Student: How does a binder hold a site that is mostly methionine, isoleucine, proline and aromatic rings, with few polar groups to fix its orientation? The target is the CRAL-TRIO domain of CSR1, a phosphatidylinositol transfer protein from Saccharomyces cerevisiae.

Its sequence is: ETGVIKNLELQKATIQGYDNDMRPVILVRPRLHHSSDQTEQELEKFSLLVIEQSKLFFKENYPASTTILFDLNGFSMSNMDYAPVKFLITCFEAHYPESLGHLLIHKAPWIFNPIWNIIKNWLDPVVASKIVFTKNIDELHKFIQPQYIPRYLGGENDNDL

The starting design, a 72-residue minibinder, is: NRRRRIRRLIRRVLRRLRRAFPDRDFELEDGDDEIEEEVLEFMLRRLENGPGGPRIALAFYEALAEHRRARQ

The two are predicted to dock like this:
Amino acid sequence: ETGVIKNLELQKATIQGYDNDMRPVILVRPRLHHSSDQTEQELEKFSLLVIEQSKLFFKENYPASTTILFDLNGFSMSNMDYAPVKFLITCFEAHYPESLGHLLIHKAPWIFNPIWNIIKNWLDPVVASKIVFTKNIDELHKFIQPQYIPRYLGGENDNDL
Amino acid sequence: NRRRRIRRLIRRVLRRLRRAFPDRDFELEDGDDEIEEEVLEFMLRRLENGPGGPRIALAFYEALAEHRRARQ
């Protein structure tokens, strides 16, 4: 419980904007994650909370599903914990298999590759097929329009982060 | 100096990888990159920690080896 509250206060995962099919987007910033801040159980509860909150933003007549954007800008060895990525993805896989739209991994440095290789071995191939690595803002625009991308990522969204 | 530290880390990491995965060949060239030094230190800690650590270290070995090849 304490770790769940701490993760919410740090804004490690927030609901920000919509993708091109009007799915709400969960923005995840792994550079804000530290393994000492929570237990694995607390991280799982946090992931479920964020996924449930995203459902409040589903648009009528659009897919009832959520897109995840992993912002890996500034990701470093001090953030070397695959647990938040694993638990968010596997929570969708286990509890909400019909609710996953895109999994966008943005600006992944090479040091993220082994984390991804570990995580993808735990995933259903269908879920893994929804994962897209984006290197720059132009590639991100294929999935999310500028008005829904925060300014610090090169978009036009003025929401505070 | 950093190059000397990296050489020592490589020897320690490779020795433990070979122990954990005896049917595989492992090699890494010397280097001088601070980020790669941090990766090697991380790998060594995972190889010394309990279950699952060797698989994590193996994944980082493969990523480091691939990263170095791409820079050549």

Tutor: Mainly by matching its nonpolar shape. All the structures and binding outcomes here come from computation, and none from measurement. On the binder's second helix, Glu38, Val39 and Phe42 gather around the target's Met77, with Val39 also reaching Trp110 and Phe42 reaching Met80. On its third helix, Ile56, Ala59, Phe60 and Ala63 cover the target's Met80, Tyr82, Pro114 and Ile118, while Leu64 and His67 rest against Trp110.

Student: What happens in the first round, with the swap I56V?

Tutor: The modelled interaction is about unchanged. Ile56 touches the target's Tyr82 and Ile118, whereas valine, one carbon shorter, keeps only Ile118. Binder Ala59 also loses contact with target Pro114 and Ile118, so these contacts seem to contribute little. The starting design remains the current lead.

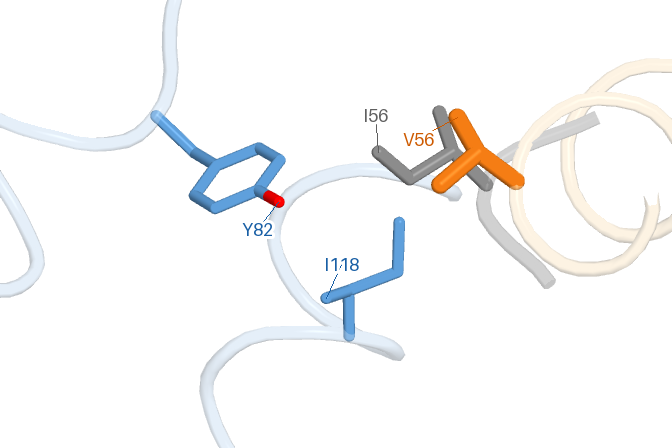
I56V is shown with the old side chain in gray, the new one in orange, and target Tyr82 and Ile118 in blue. Only one of the repeated predictions is pictured each time, with dashes for its possible hydrogen bonds; the text goes by what most predictions agree on, which may be fewer bonds.

Student: What about A63G?

Tutor: The modelled interaction gets weaker. Alanine's methyl group sits against target Pro114, and the glycine version has no reliable placement to inspect. Glycine removes that methyl and makes a helix more flexible, and either could matter in this design.

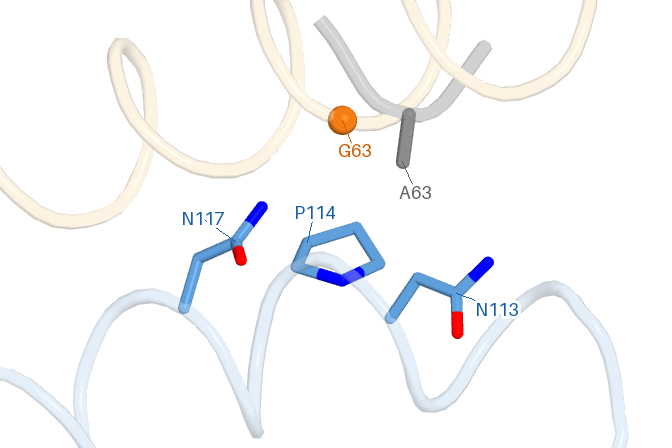
A63G is shown with target Asn113, Pro114 and Asn117.

Student: And I56D/A59Y together?

Tutor: That pair weakens the modelled interaction. The original residues share a nonpolar patch around target Ile118. Aspartate may be costly to bury there, and tyrosine may not fit alanine's space, but the new arrangement is uncertain and neither swap can be singled out.

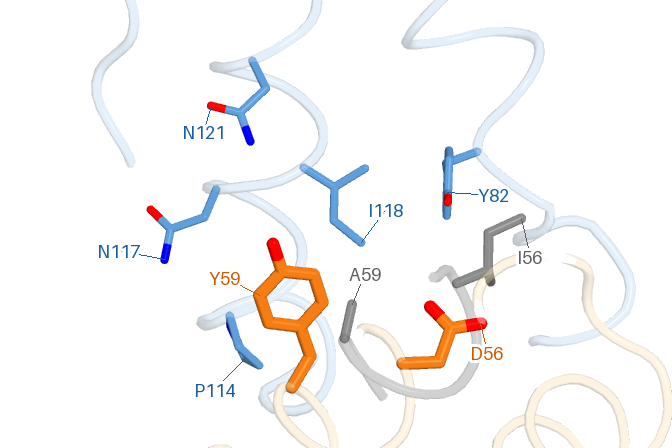
I56D/A59Y is shown with target residues including Tyr82, Pro114 and Ile118.

Student: How does E38S/A63Y fare?

Tutor: The predicted interaction is weaker than the current lead's. Serine shortens the side chain that lies on target Met77, while tyrosine puts a large ring where a methyl meets target Pro114. Lost packing or crowding is plausible, though there is no dependable structure to decide between them.

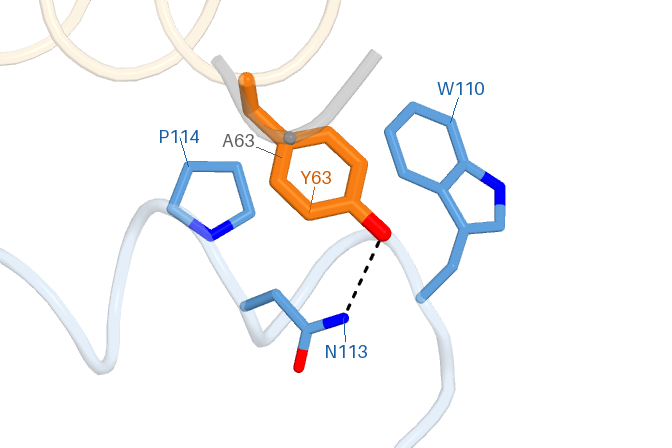
A63Y is shown with target Trp110, Asn113 and Pro114.

Student: What does H67L do?

Tutor: It makes the modelled interaction weaker. His67 lies against target Trp110, and with leucine the binder has no clear position. Perhaps histidine's flat shape or polarity suits this spot better than a branched hydrocarbon does.

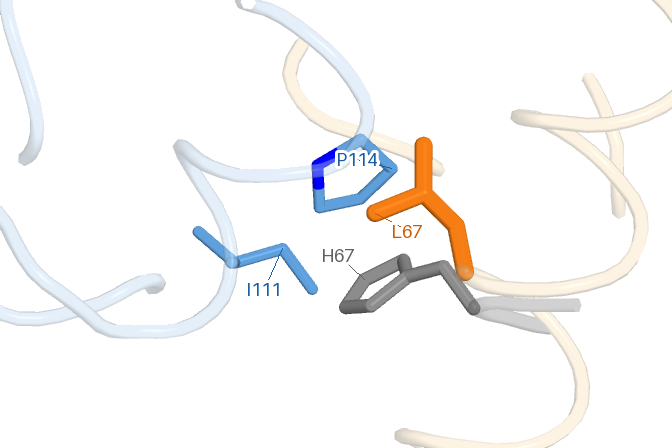
H67L is shown with target Ile111 and Pro114, with the old binder laid onto the new pose.

Student: And R55M/H67F?

Tutor: Again the modelled interaction weakens, and the starting design stays the current lead. Arg55, on the third helix, only grazes target Trp122, and the new contacts cannot be trusted. Phenylalanine preserves a ring at 67 but, like leucine, removes polarity. That may be the shared problem, although the swap at 55 could also contribute.

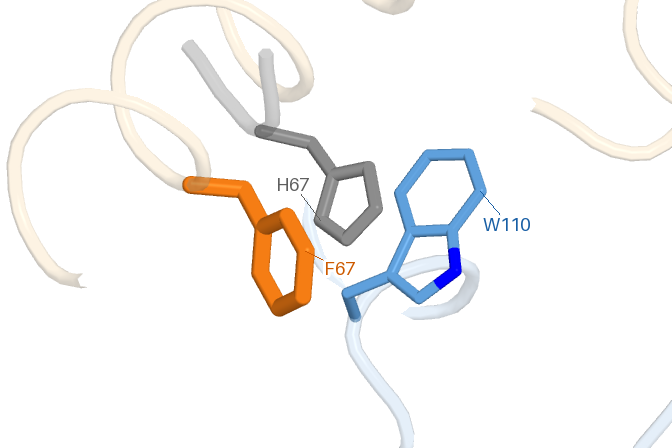
H67F is shown with target Trp110.

Student: What comes of I35E/F60W?

Tutor: The modelled interaction gets stronger, and this becomes the current lead. On the second helix, Ile35 hardly reaches target Trp110 and Ile111, whereas Glu35 lies against Trp110 and forms a hydrogen bond with it. Trp60 keeps phenylalanine's contacts with target Met80 and Pro114, adds Ile115, and hydrogen bonds to the backbone of Ile111, which its ring NH makes possible. Meanwhile, binder Ile56 loses target Tyr82 and Ile118, and Ala59 loses Pro114. Packing combined with directional bonds may outweigh those losses, but the credit belongs to the pair.

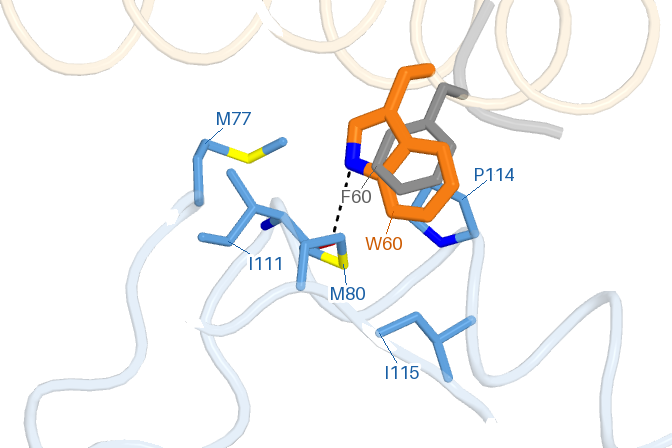
F60W is shown with target Met77, Met80, Ile111, Pro114 and Ile115.

Student: From that design, what about A59V/W60F?

Tutor: The modelled interaction holds about level, so the current lead stays. Val59 settles against target Pro114, which alanine only brushes. Phe60 touches target Ile111 and Pro114 but gives up Met80, Ile115 and the hydrogen bond. The second helix's contacts shift too: Glu38 gains a hydrogen bond to the backbone of target Met77, Val39 trades Met77 for Ile111, and Glu35 and Phe42 lose some packing. These changes may offset one another, so tryptophan does not look indispensable.

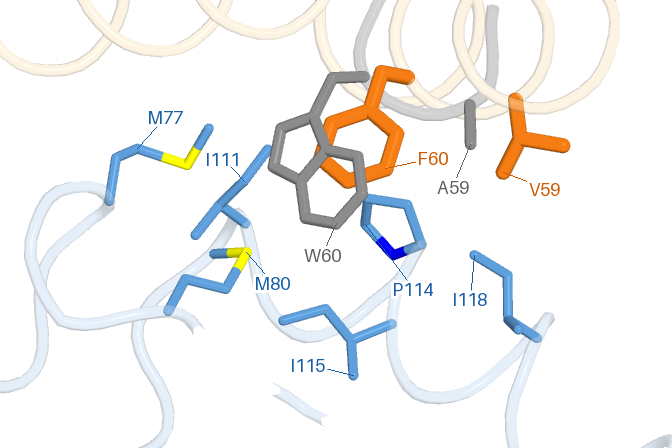
A59V/W60F is shown with target residues including Met80, Ile111, Pro114 and Ile115.

Student: How does the round with E35W/W60Y turn out?

Tutor: The modelled interaction becomes far weaker. Both swaps replace residues that hydrogen bond to the target, at Trp110 and the backbone of Ile111. No convincing arrangement emerges, and this round alone cannot separate their effects.

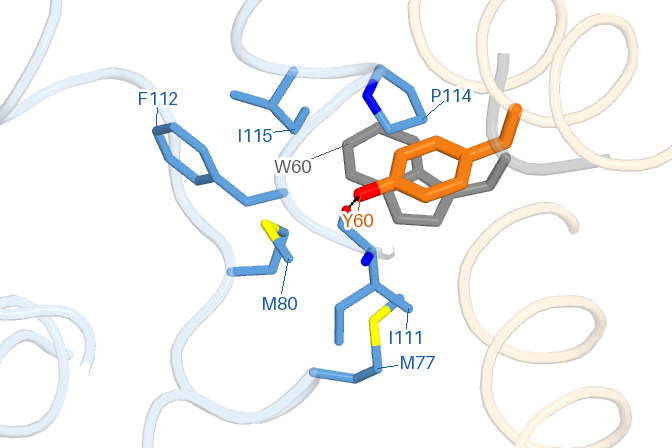
W60Y is shown with target residues including Met80, Ile111, Pro114 and Ile115.

Student: And E35W by itself?

Tutor: The predicted interaction is far weaker here too, so this swap suffices for a large loss, and the effect of Tyr60 remains unknown. The binder's placement is unresolved, but tryptophan cannot accept a hydrogen bond from target Trp110 as glutamate can, and it may be too bulky for the space.

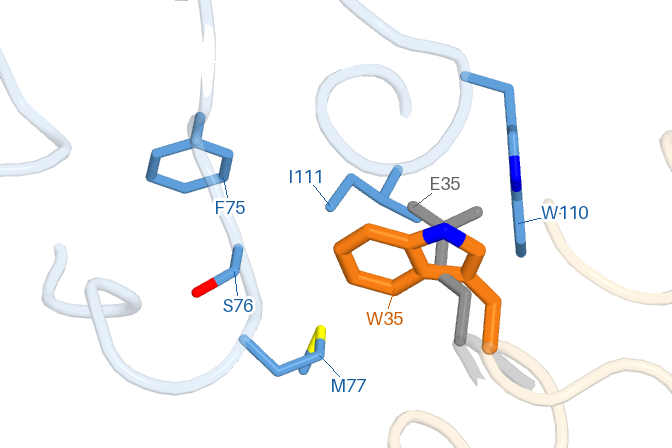
E35W is shown with target Phe75, Ser76, Met77, Trp110 and Ile111.

Student: What happens with A63V/H67F?

Tutor: A much weaker modelled interaction results. In the current lead, Ala63 touches target Trp110 and Pro114, and His67 also meets Trp110. The variant offers no reliable contacts to compare. Branched valine might crowd the interface, and phenylalanine again removes polarity at 67, but either could be responsible.

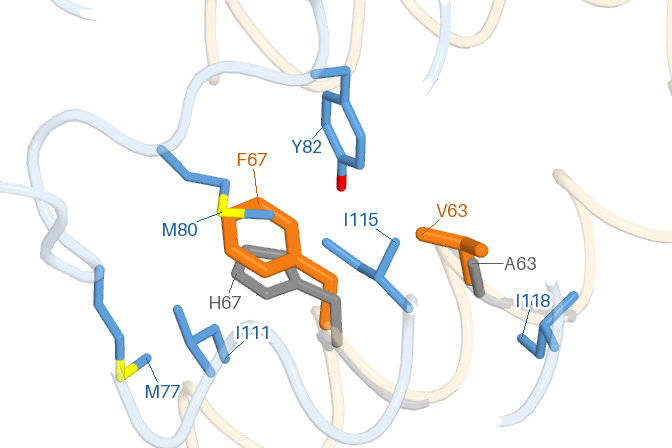
A63V/H67F is shown with target residues including Met77, Met80 and Tyr82, with the old binder laid onto the new pose.

Student: And A63G/H67R?

Tutor: This pair strengthens the modelled interaction and is carried into the current lead. Gly63 leaves target Pro114 and only skims Trp110, while Arg67 keeps histidine's contact with Trp110. Binder Ile56 and Ala59 now meet target Ile118, and Trp60 gains Met77 while losing its hydrogen bond to Ile111. The helix may be settling differently on the surface. Since A63G alone is unfavorable in the starting design, its effect appears to depend on the surrounding residues.

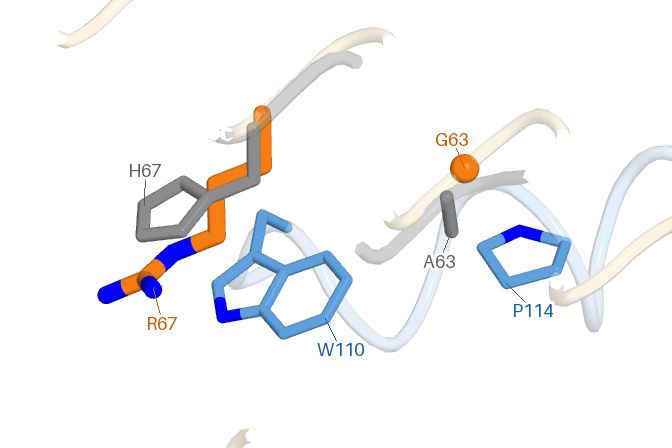
A63G/H67R is shown with target Trp110 and Pro114.

Student: What does R46Q do?

Tutor: The modelled interaction gets slightly stronger, and the swap is kept. Neither arginine nor glutamine at this second-helix position makes a lasting contact with the target, so the contacts do not explain the gain.

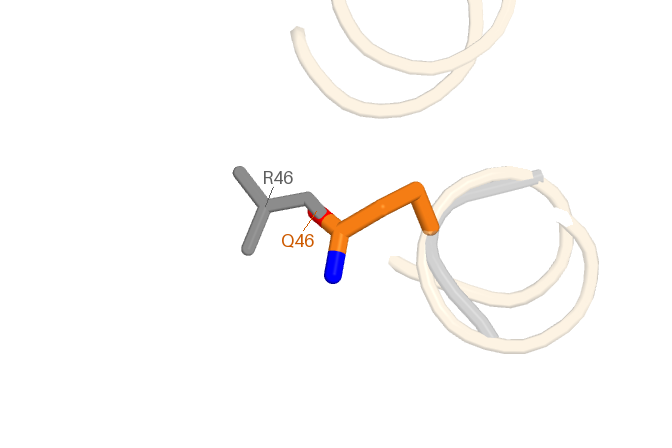
R46Q is shown with no target residue near enough to draw.

Student: What about E38A/R67H?

Tutor: With these the modelled interaction grows stronger, giving a new current lead. Ala38 still touches target Met77, and the restored His67 still lies on Trp110. The visible change is at binder Glu35, which leaves target Trp110, rests against Ser76 and Met77, and hydrogen bonds to the Met77 backbone. Removing the nearby negative charge at 38 might help it settle there, though neither swap is tested alone.

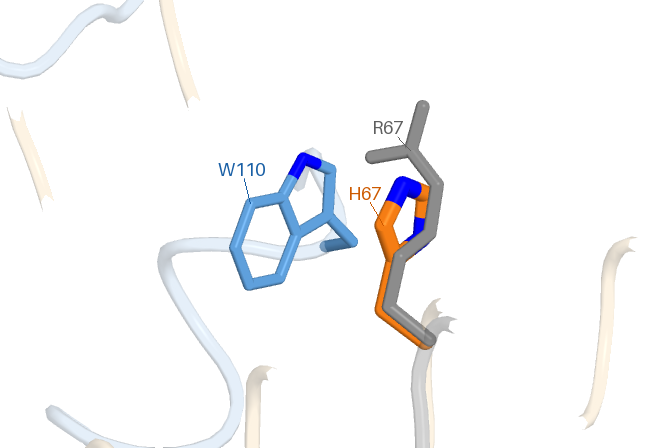
R67H is shown with target Trp110.

Student: Which design is best overall?

Tutor: That one, which carries I35E/E38A/R46Q/F60W/A63G. Its modelled interaction is far stronger than the starting design's, although the interface is predicted with only moderate confidence.

Its sequence is: NRRRRIRRLIRRVLRRLRRAFPDRDFELEDGDDEEEEAVLEFMLRQLENGPGGPRIALAWYEGLAEHRRARQ

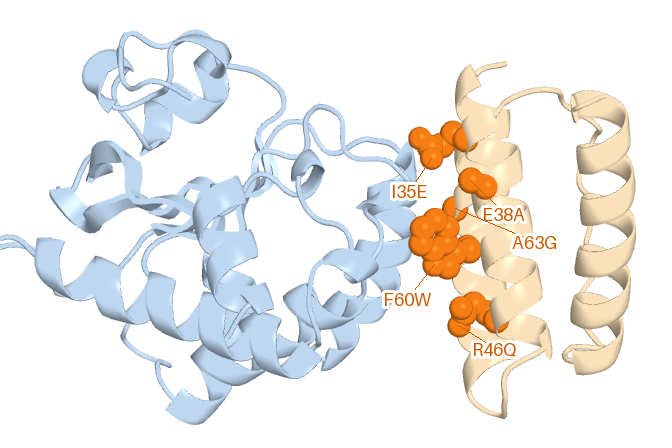
The whole final complex is shown with the target in pale blue, the binder in pale orange, and side chains that differ from the start as orange spheres.

Student: So what does this target want from a binder?

Tutor: The predictions favor nonpolar coverage with a few well-placed polar groups. Binder Ala38, Val39 and Phe42 surround target Met77, while Ile56 and Ala59 cover Ile118. Position 60 suits a large aromatic: in the final design, Trp60 touches target Met77, Met80, Ile111, Pro114 and Ile115 and hydrogen bonds to Tyr82. Position 35 suits a hydrogen bond acceptor such as glutamate. Against target Trp110, the favored arrangement is nonpolar Val39 and Leu64, with a polar side chain that can also pack, histidine or arginine, at 67. Position 63 is best kept small, with glycine depending on context.

The predictions argue most clearly against tryptophan at 35, and also against leucine at 67. Phenylalanine at 67, valine or tyrosine at 63, and aspartate at 56 with tyrosine at 59 deserve caution too, though that evidence comes only from paired swaps. Even on this greasy site, added hydrophobic bulk does not reliably strengthen the modelled interaction.